Biochemist: What are the two sequences?

Structural biologist: The target is a Post-SET domain-containing protein from Chlamydomonas, possibly just one domain of it: MIQNFGASEVLAQPNYLTMQTGPDSHIVLEPAYLLNINHSCAPNTFWNTATMQFEALEEVAAGAELTFFYPSTEWDMETPFDCRCGAAACLGRIAGAKHLCDQQFARYRFNQHILDARARAQAM

The starting binder is a nanobody, numbered sequentially along its chain: EVQLQASGGGLVQPGGSLRLSCAASGIDFDDSAMSWYRQAPGKQREVVATISYLGVTVYQDSVEGRFTISRDMAKNTVYLQMNSLKPEDTAVYFCNAVDLRRGNKEYWGQGTQVTVSS

Here is the predicted structure of the unmutated complex.
Amino acid sequence: MIQNFGASEVLAQPNYLTMQTGPDSHIVLEPAYLLNINHSCAPNTFWNTATMQFEALEEVAAGAELTFFYPSTEWDMETPFDCRCGAAACLGRIAGAKHLCDQQFARYRFNQHILDARARAQAM
Amino acid sequence: EVQLQASGGGLVQPGGSLRLSCAASGIDFDDSAMSWYRQAPGKQREVVATISYLGVTVYQDSVEGRFTISRDMAKNTVYLQMNSLKPEDTAVYFCNAVDLRRGNKEYWGQGTQVTVSS
Repeated sequence: MIQNFGASEVLAQPNYLTMQTGPDSHIVLEPAYLLNINHSCAPNTFWNTATMQFEALEEVAAGAELTFFYPSTEWDMETPFDCRCGAAACLGRIAGAKHLCDQQFARYRFNQHILDARARAQAM
Repeated sequence: EVQLQASGGGLVQPGGSLRLSCAASGIDFDDSAMSWYRQAPGKQREVVATISYLGVTVYQDSVEGRFTISRDMAKNTVYLQMNSLKPEDTAVYFCNAVDLRRGNKEYWGQGTQVTVSS
């Protein structure tokens, strides 16, 4: 299953309503109900910011809540939180990909702007 | 069905070398992160080395420079080359896979014993 998402606004700076789509690009998701999709450390969707689509991963049960891994799009989150997703390998604190250790980072899929940001951070 | 089969453990003197192998089936390395873990008696299981779906390697500080994780895509096999072995490396070693197409579902192989006797 693949679904389109869009932007009602595109901003250079993040706020509490935005999802990061590039190094200096943040969008307010459209349709607005997409803002309610929660984080999981064992996500059942992947959000592709280059195509503006999200897809269900292979094993999404009927009636299951859709989730995605927020650091897969967010480098350094404005509003970090303590995760209660219940996954066995739950990361605990969710603050964006910048705050992942190398072992955690190696175990997830990320959008290209996150891979680029990490490569830049490691070169410094 | 995912299966991970680790082998190559044994008894070795300090300073010696061993190569562990993990034959995998039912997973695609381009969509998986592969790791070696170890567990010594009375201790918690700890990650030793990881190779990402992109082939990027990460090591625990205590083994960096001595251990090398690698993968052979054609044989669907992950290796851990262990050089300059020390008594503190004595543990059961486990192969681990995280399937990124299945919501980061984790799979574990059976352990292989590595003993470094002084």

All structures and changes in binding here come from prediction, not measurement.

Biochemist: Where does the nanobody sit?

Structural biologist: Across the target's helical D102, Q103, A106, R107 and L115, and its loop residues Y108 and R109. The binder's CDR3 also reaches the target's acidic E55 and E58.

Biochemist: The first step is L54F, in CDR2, where the leucine rests against the target's L115. What happens?

Structural biologist: Predicted affinity is far lower, and the complex cannot be modelled reliably. A rigid ring may not fit where leucine does.

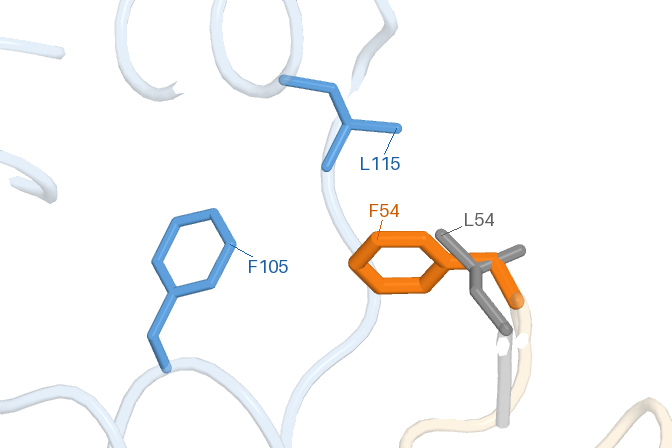
L54F beside target F105 and L115, with the old side chain gray, the new one orange and target residues blue. In every panel, a dashed line is a polar contact in that particular model; the discussion ignores those that don't recur across predictions.

Biochemist: And E106W, in CDR3? That glutamate forms a salt bridge with the target's R107.

Structural biologist: The calculation strongly disfavors it and finds no dependable pose. Tryptophan adds bulk and removes the charge, and either could be responsible.

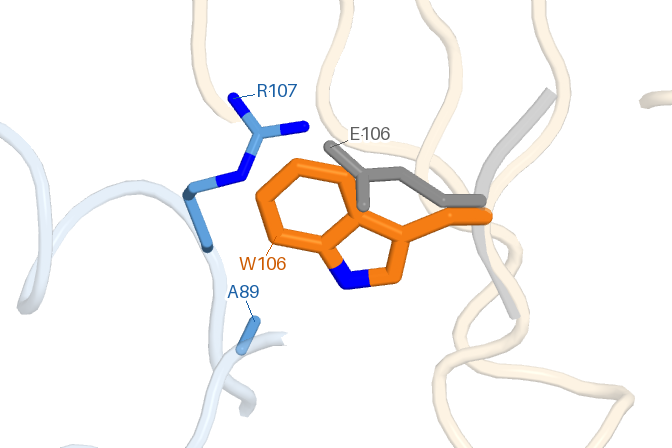
E106W with target A89 and R107.

Biochemist: In CDR1, D31 pairs with the target's R109. What about D31R?

Structural biologist: It is a much poorer predicted binder, with no trustworthy placement. Attraction to that arginine presumably becomes repulsion.

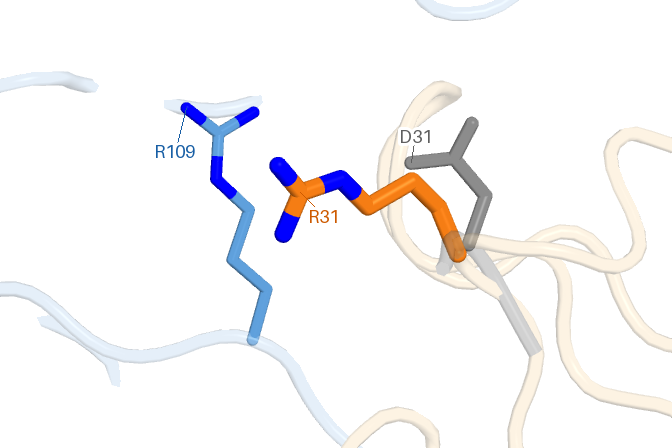
D31R with target R109.

Biochemist: S52, in CDR2, lies against the target's A106. How does S52V fare?

Structural biologist: Predicted affinity falls steeply, and the binding mode is uncertain. Valine might crowd the spot, or the serine hydroxyl might matter.

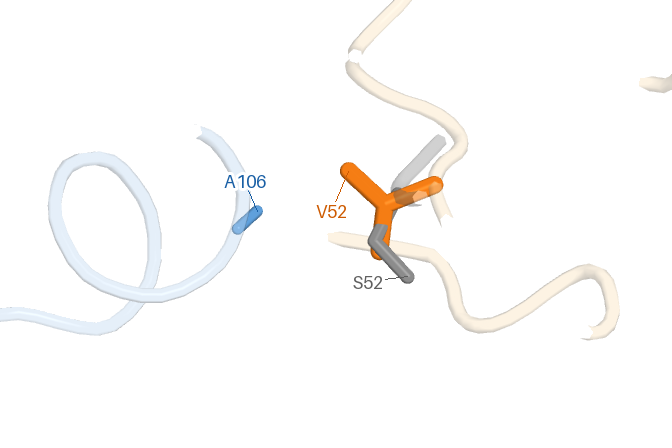
S52V, laid onto the earlier design's pose, with target A106.

Biochemist: Next is S35Y, in CDR1, where the serine only grazes the target's R107.

Structural biologist: That is heavily disfavored by the calculation, again without a credible pose. There is probably too little room for tyrosine.

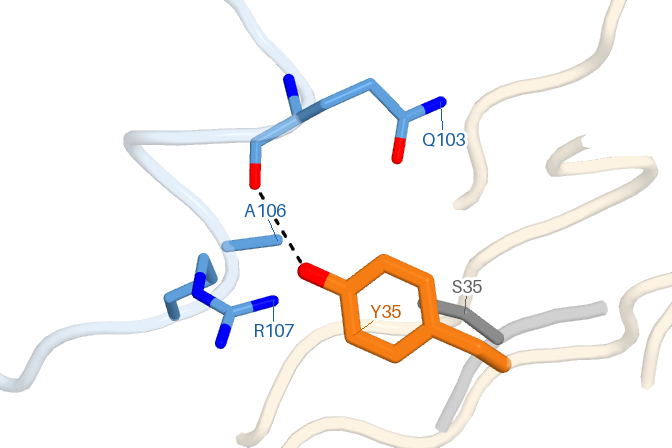
S35Y with target Q103, A106 and R107.

Biochemist: What about L100F? This CDR3 leucine contacts the target's Y108 and R109.

Structural biologist: The variant is a better predicted binder and becomes the incumbent. Phenylalanine keeps those contacts and adds the target's R107. A flat aromatic face plausibly suits this patch of tyrosine and arginines.

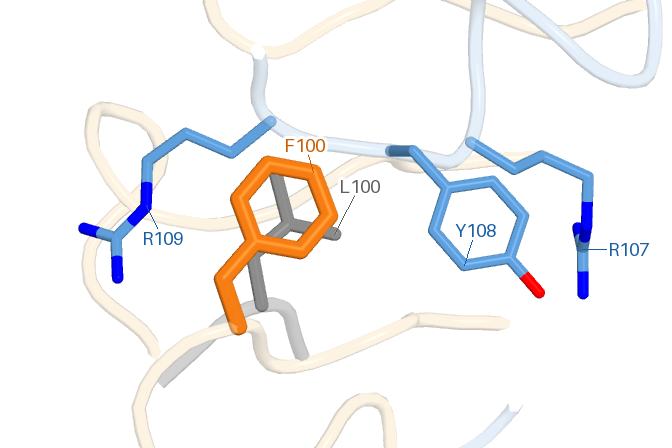
L100F with target R107, Y108 and R109.

Biochemist: On that background comes G103A, in CDR3. The glycine brushes the target's A42 and P43.

Structural biologist: Predicted affinity is higher, so the alanine is carried forward. It also skims the target's E58. Such light contact explains little, though alanine may make the loop less flexible.

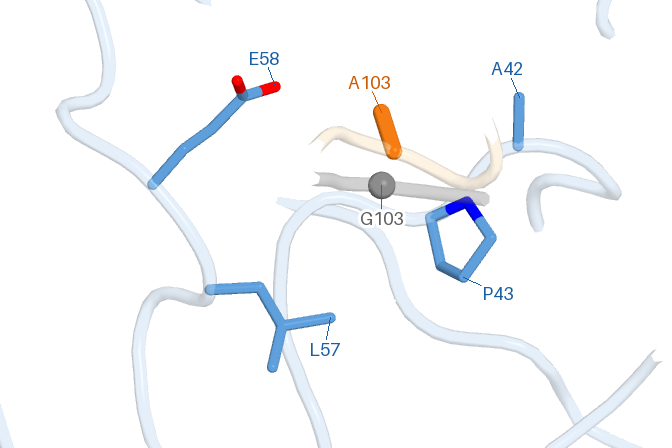
G103A with target A42, P43, L57 and E58.

Biochemist: M34, in CDR1, has no lasting contact with the target. Does M34F matter?

Structural biologist: Yes, the calculation disfavors it. The ring makes no lasting contact either, but the binder's A33 and Y37 lose their contacts with the target's R107. This position usually faces the nanobody's core, so extra bulk may shift its neighbors.

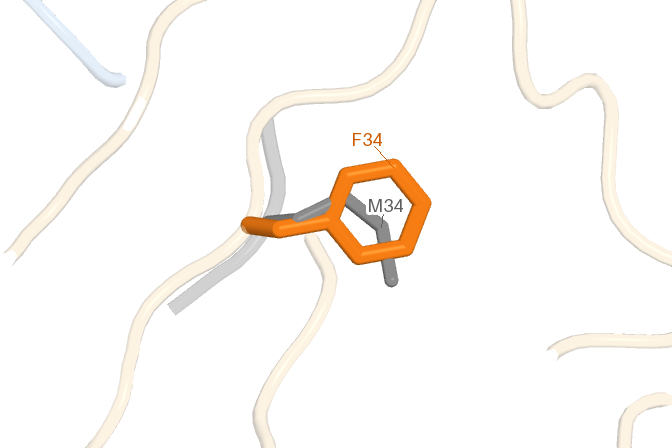
M34F, with no target residue close enough to draw.

Biochemist: Then N104D, in CDR3, where the asparagine leans on the target's Y108.

Structural biologist: It is a poorer predicted binder. Aspartate leaves Y108 and only brushes the target's P43. The binder's A103 gains contact with target N44, but its R101 loses a salt bridge to target E55. The added charge seems to reposition the loop.

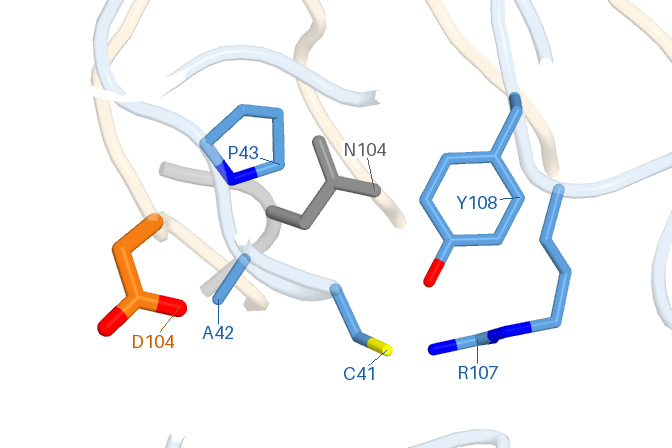
N104D with target C41, A42, P43, R107 and Y108.

Biochemist: What of A103I? The incumbent's alanine lightly touches the target's A42, P43 and E58.

Structural biologist: Predicted affinity is much lower. Isoleucine settles against the target's N44, T45, A56 and L57, while the binder's D31, A33 and Y53 lose interactions with target R109, R107 and F110, respectively. Accommodating this branched hydrophobic group apparently pulls the nanobody out of register.

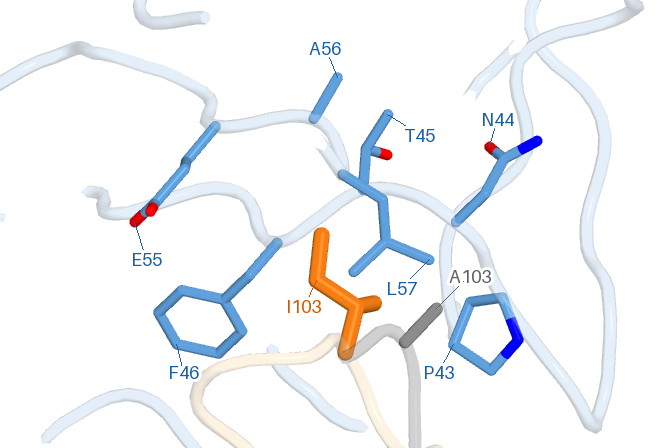
A103I, with the old binder laid onto the new pose, near target P43, N44, T45, F46, E55, A56 and L57.

Biochemist: Now S52A, at the serine lying against the target's A106.

Structural biologist: The calculation strongly disfavors it and yields no reliable complex. Since a smaller side chain fares badly, as valine does, the shared loss of the hydroxyl is the likelier cause, although the contacts don't reveal its role.

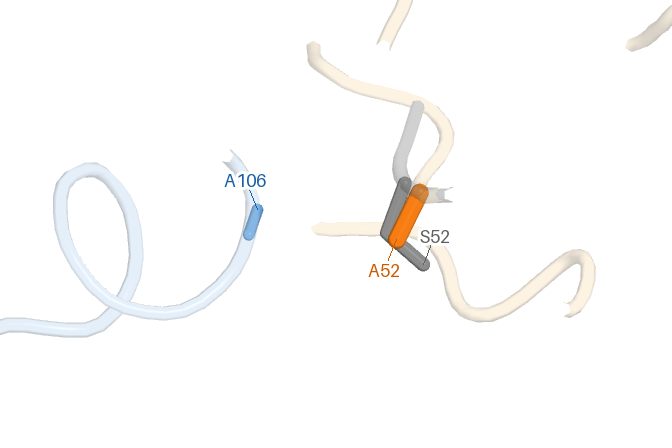
S52A with target A106.

Biochemist: The next step combines T50A and V98P. In CDR2, T50 hydrogen-bonds to the target's Q103 and touches its A106. In CDR3, V98 grazes the target's R107.

Structural biologist: Together they give a far poorer predicted binder with no convincing pose. Alanine cannot make that hydrogen bond and proline could distort the backbone, but their effects can't be separated.

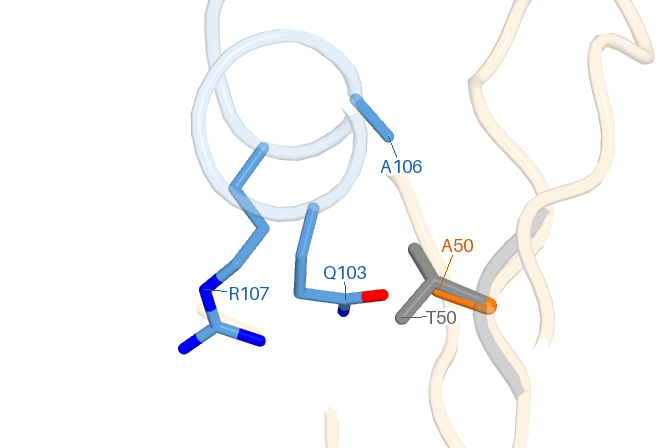
T50A, laid onto the earlier design's pose, with target Q103, A106 and R107.

Biochemist: And Y53F with L54I, both in CDR2? The tyrosine lies on the target's R109 and hydrogen-bonds to its F110 backbone, while the leucine meets its L115.

Structural biologist: Predicted affinity is lower. The R109 and L115 contacts persist, and the binder's R101 gains a backbone hydrogen bond with target E58, but the bond to F110 is gone. That loss may be the cost, though isoleucine could contribute.

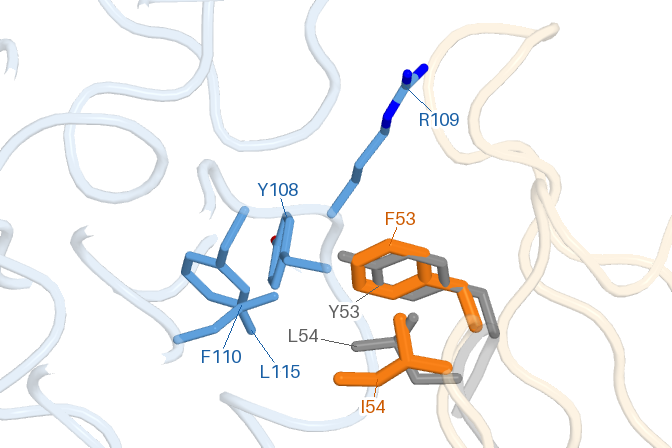
Y53F and L54I with target Y108, R109, F110 and L115.

Biochemist: What does F100V do, given that the ring covers the target's R107, Y108 and R109?

Structural biologist: It is disfavored by the calculation. Valine no longer reaches R107, and the salt bridges from binder D31 to target R109 and binder R101 to target E55 disappear. The ring may help seat its surroundings.

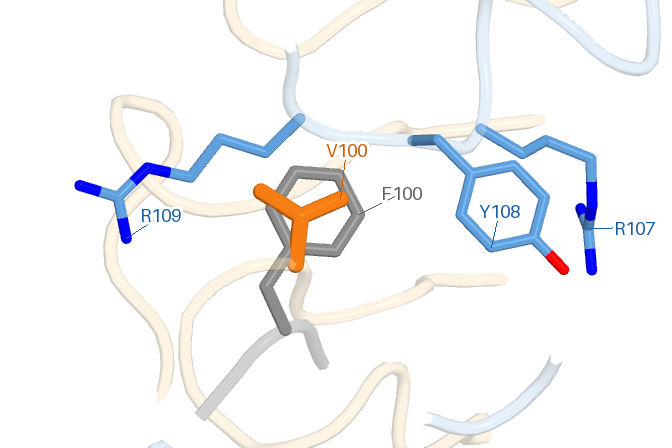
F100V with target R107, Y108 and R109.

Biochemist: Next is R102D, in CDR3. That arginine pairs with the target's E58 in the starting design, but only skims it in the incumbent.

Structural biologist: Predicted affinity drops sharply. Aspartate puts a negative charge close to E58, so repulsion is the probable cause.

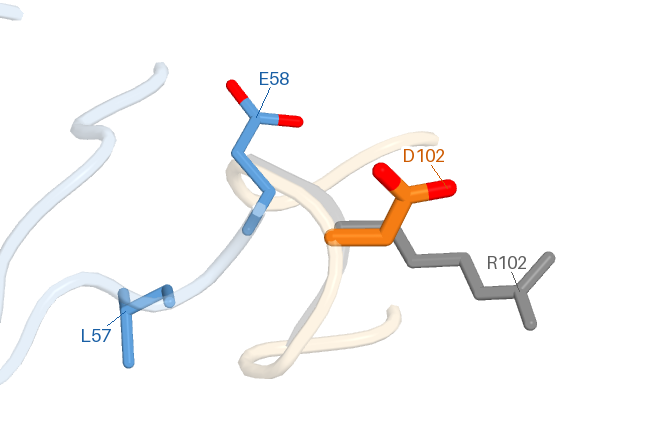
R102D with target L57 and E58.

Biochemist: How about F100Y, at the ring spanning the target's R107, Y108 and R109?

Structural biologist: It is a far poorer predicted binder. Tyrosine keeps those contacts and even hydrogen-bonds to the target's A106 backbone, while the binder's A33 loses touch with R107. The contacts don't explain so large a drop, but burying a hydroxyl here may be costly.

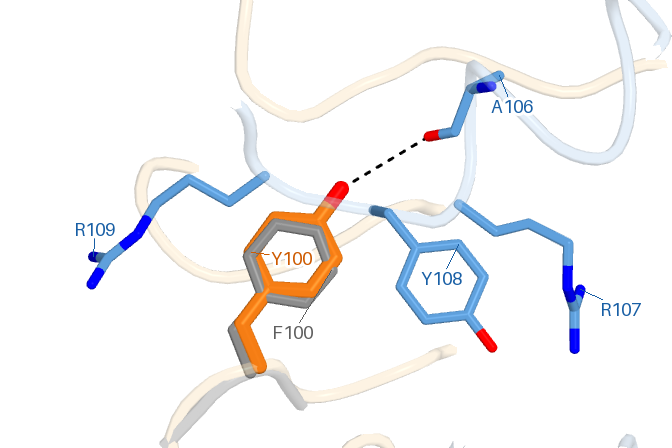
F100Y with target A106, R107, Y108 and R109.

Biochemist: Then A103R with E106D. The alanine brushes the target's A42, P43 and E58, and the glutamate pairs with its R107.

Structural biologist: The calculation favors the pair, which becomes the incumbent. Arginine lies against A42 and E58, and aspartate keeps the salt bridge. A flexible, positive side chain may suit this acidic edge, or the shorter acid may fit better. Neither can be credited alone.

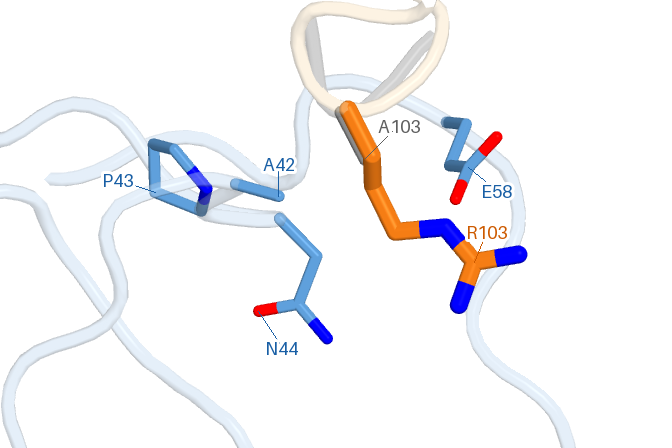
A103R with target A42, P43, N44 and E58.

Biochemist: And A33V, in CDR1? The alanine now makes only faint contact with the target's A106 and R107.

Structural biologist: Predicted affinity is lower. Valine presses more closely on both, but the binder's N104 loses its hydrogen bond to the target's R107 backbone and its contact with target Y108. The added bulk probably nudges CDR3 away.

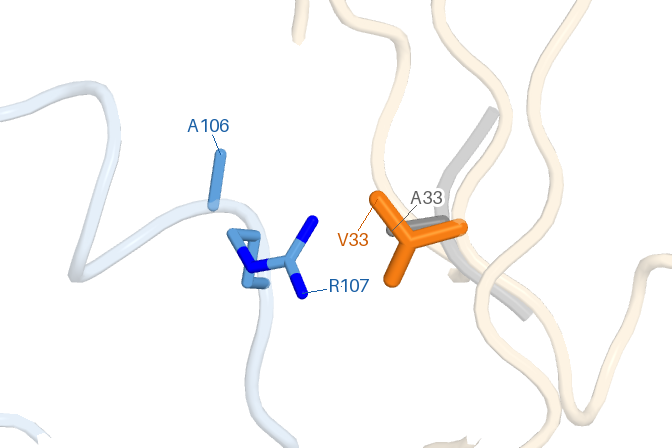
A33V with target A106 and R107.

Biochemist: Which design comes out best overall?

Structural biologist: The one carrying L100F, G103R and E106D relative to the start. It is a far better predicted binder, with a confidently modelled interface: EVQLQASGGGLVQPGGSLRLSCAASGIDFDDSAMSWYRQAPGKQREVVATISYLGVTVYQDSVEGRFTISRDMAKNTVYLQMNSLKPEDTAVYFCNAVDFRRRNKDYWGQGTQVTVSS

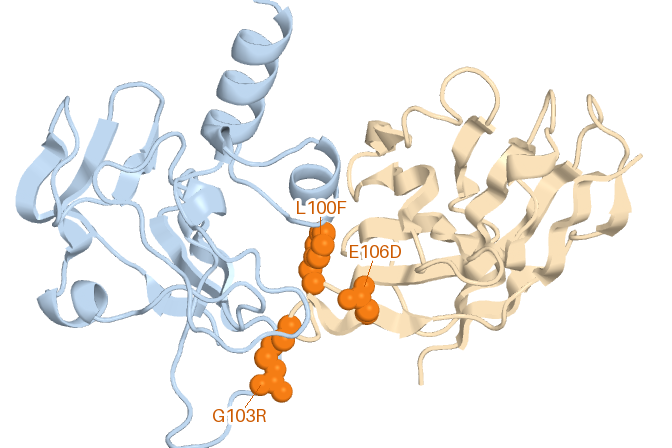
The final complex, with the target pale blue, the binder pale orange and side chains that differ from the start as orange spheres.

Biochemist: So what does this target want from a binder?

Structural biologist: The predictions favor an interface built around the target's R107, Y108 and R109, with phenylalanine at binder position 100 across them, acids at 31 and 106 pairing with the arginines, and a neutral asparagine at 104. Near the target's E55 and E58, the favored design has arginines at binder positions 101 to 103.

In CDR2, the predictions favor serine at 52 against target A106 and leucine at 54 against target L115. The hydrogen bonds from binder T50 and Y53 also look worth keeping, though each is altered only in a paired substitution.

They argue against reversing the charge at binder positions 31 or 102, adding bulk at 33 to 35, and placing valine or tyrosine at 100, isoleucine at 103 or tryptophan at 106. A new contact is a poor guide to predicted affinity when established ones are lost in exchange.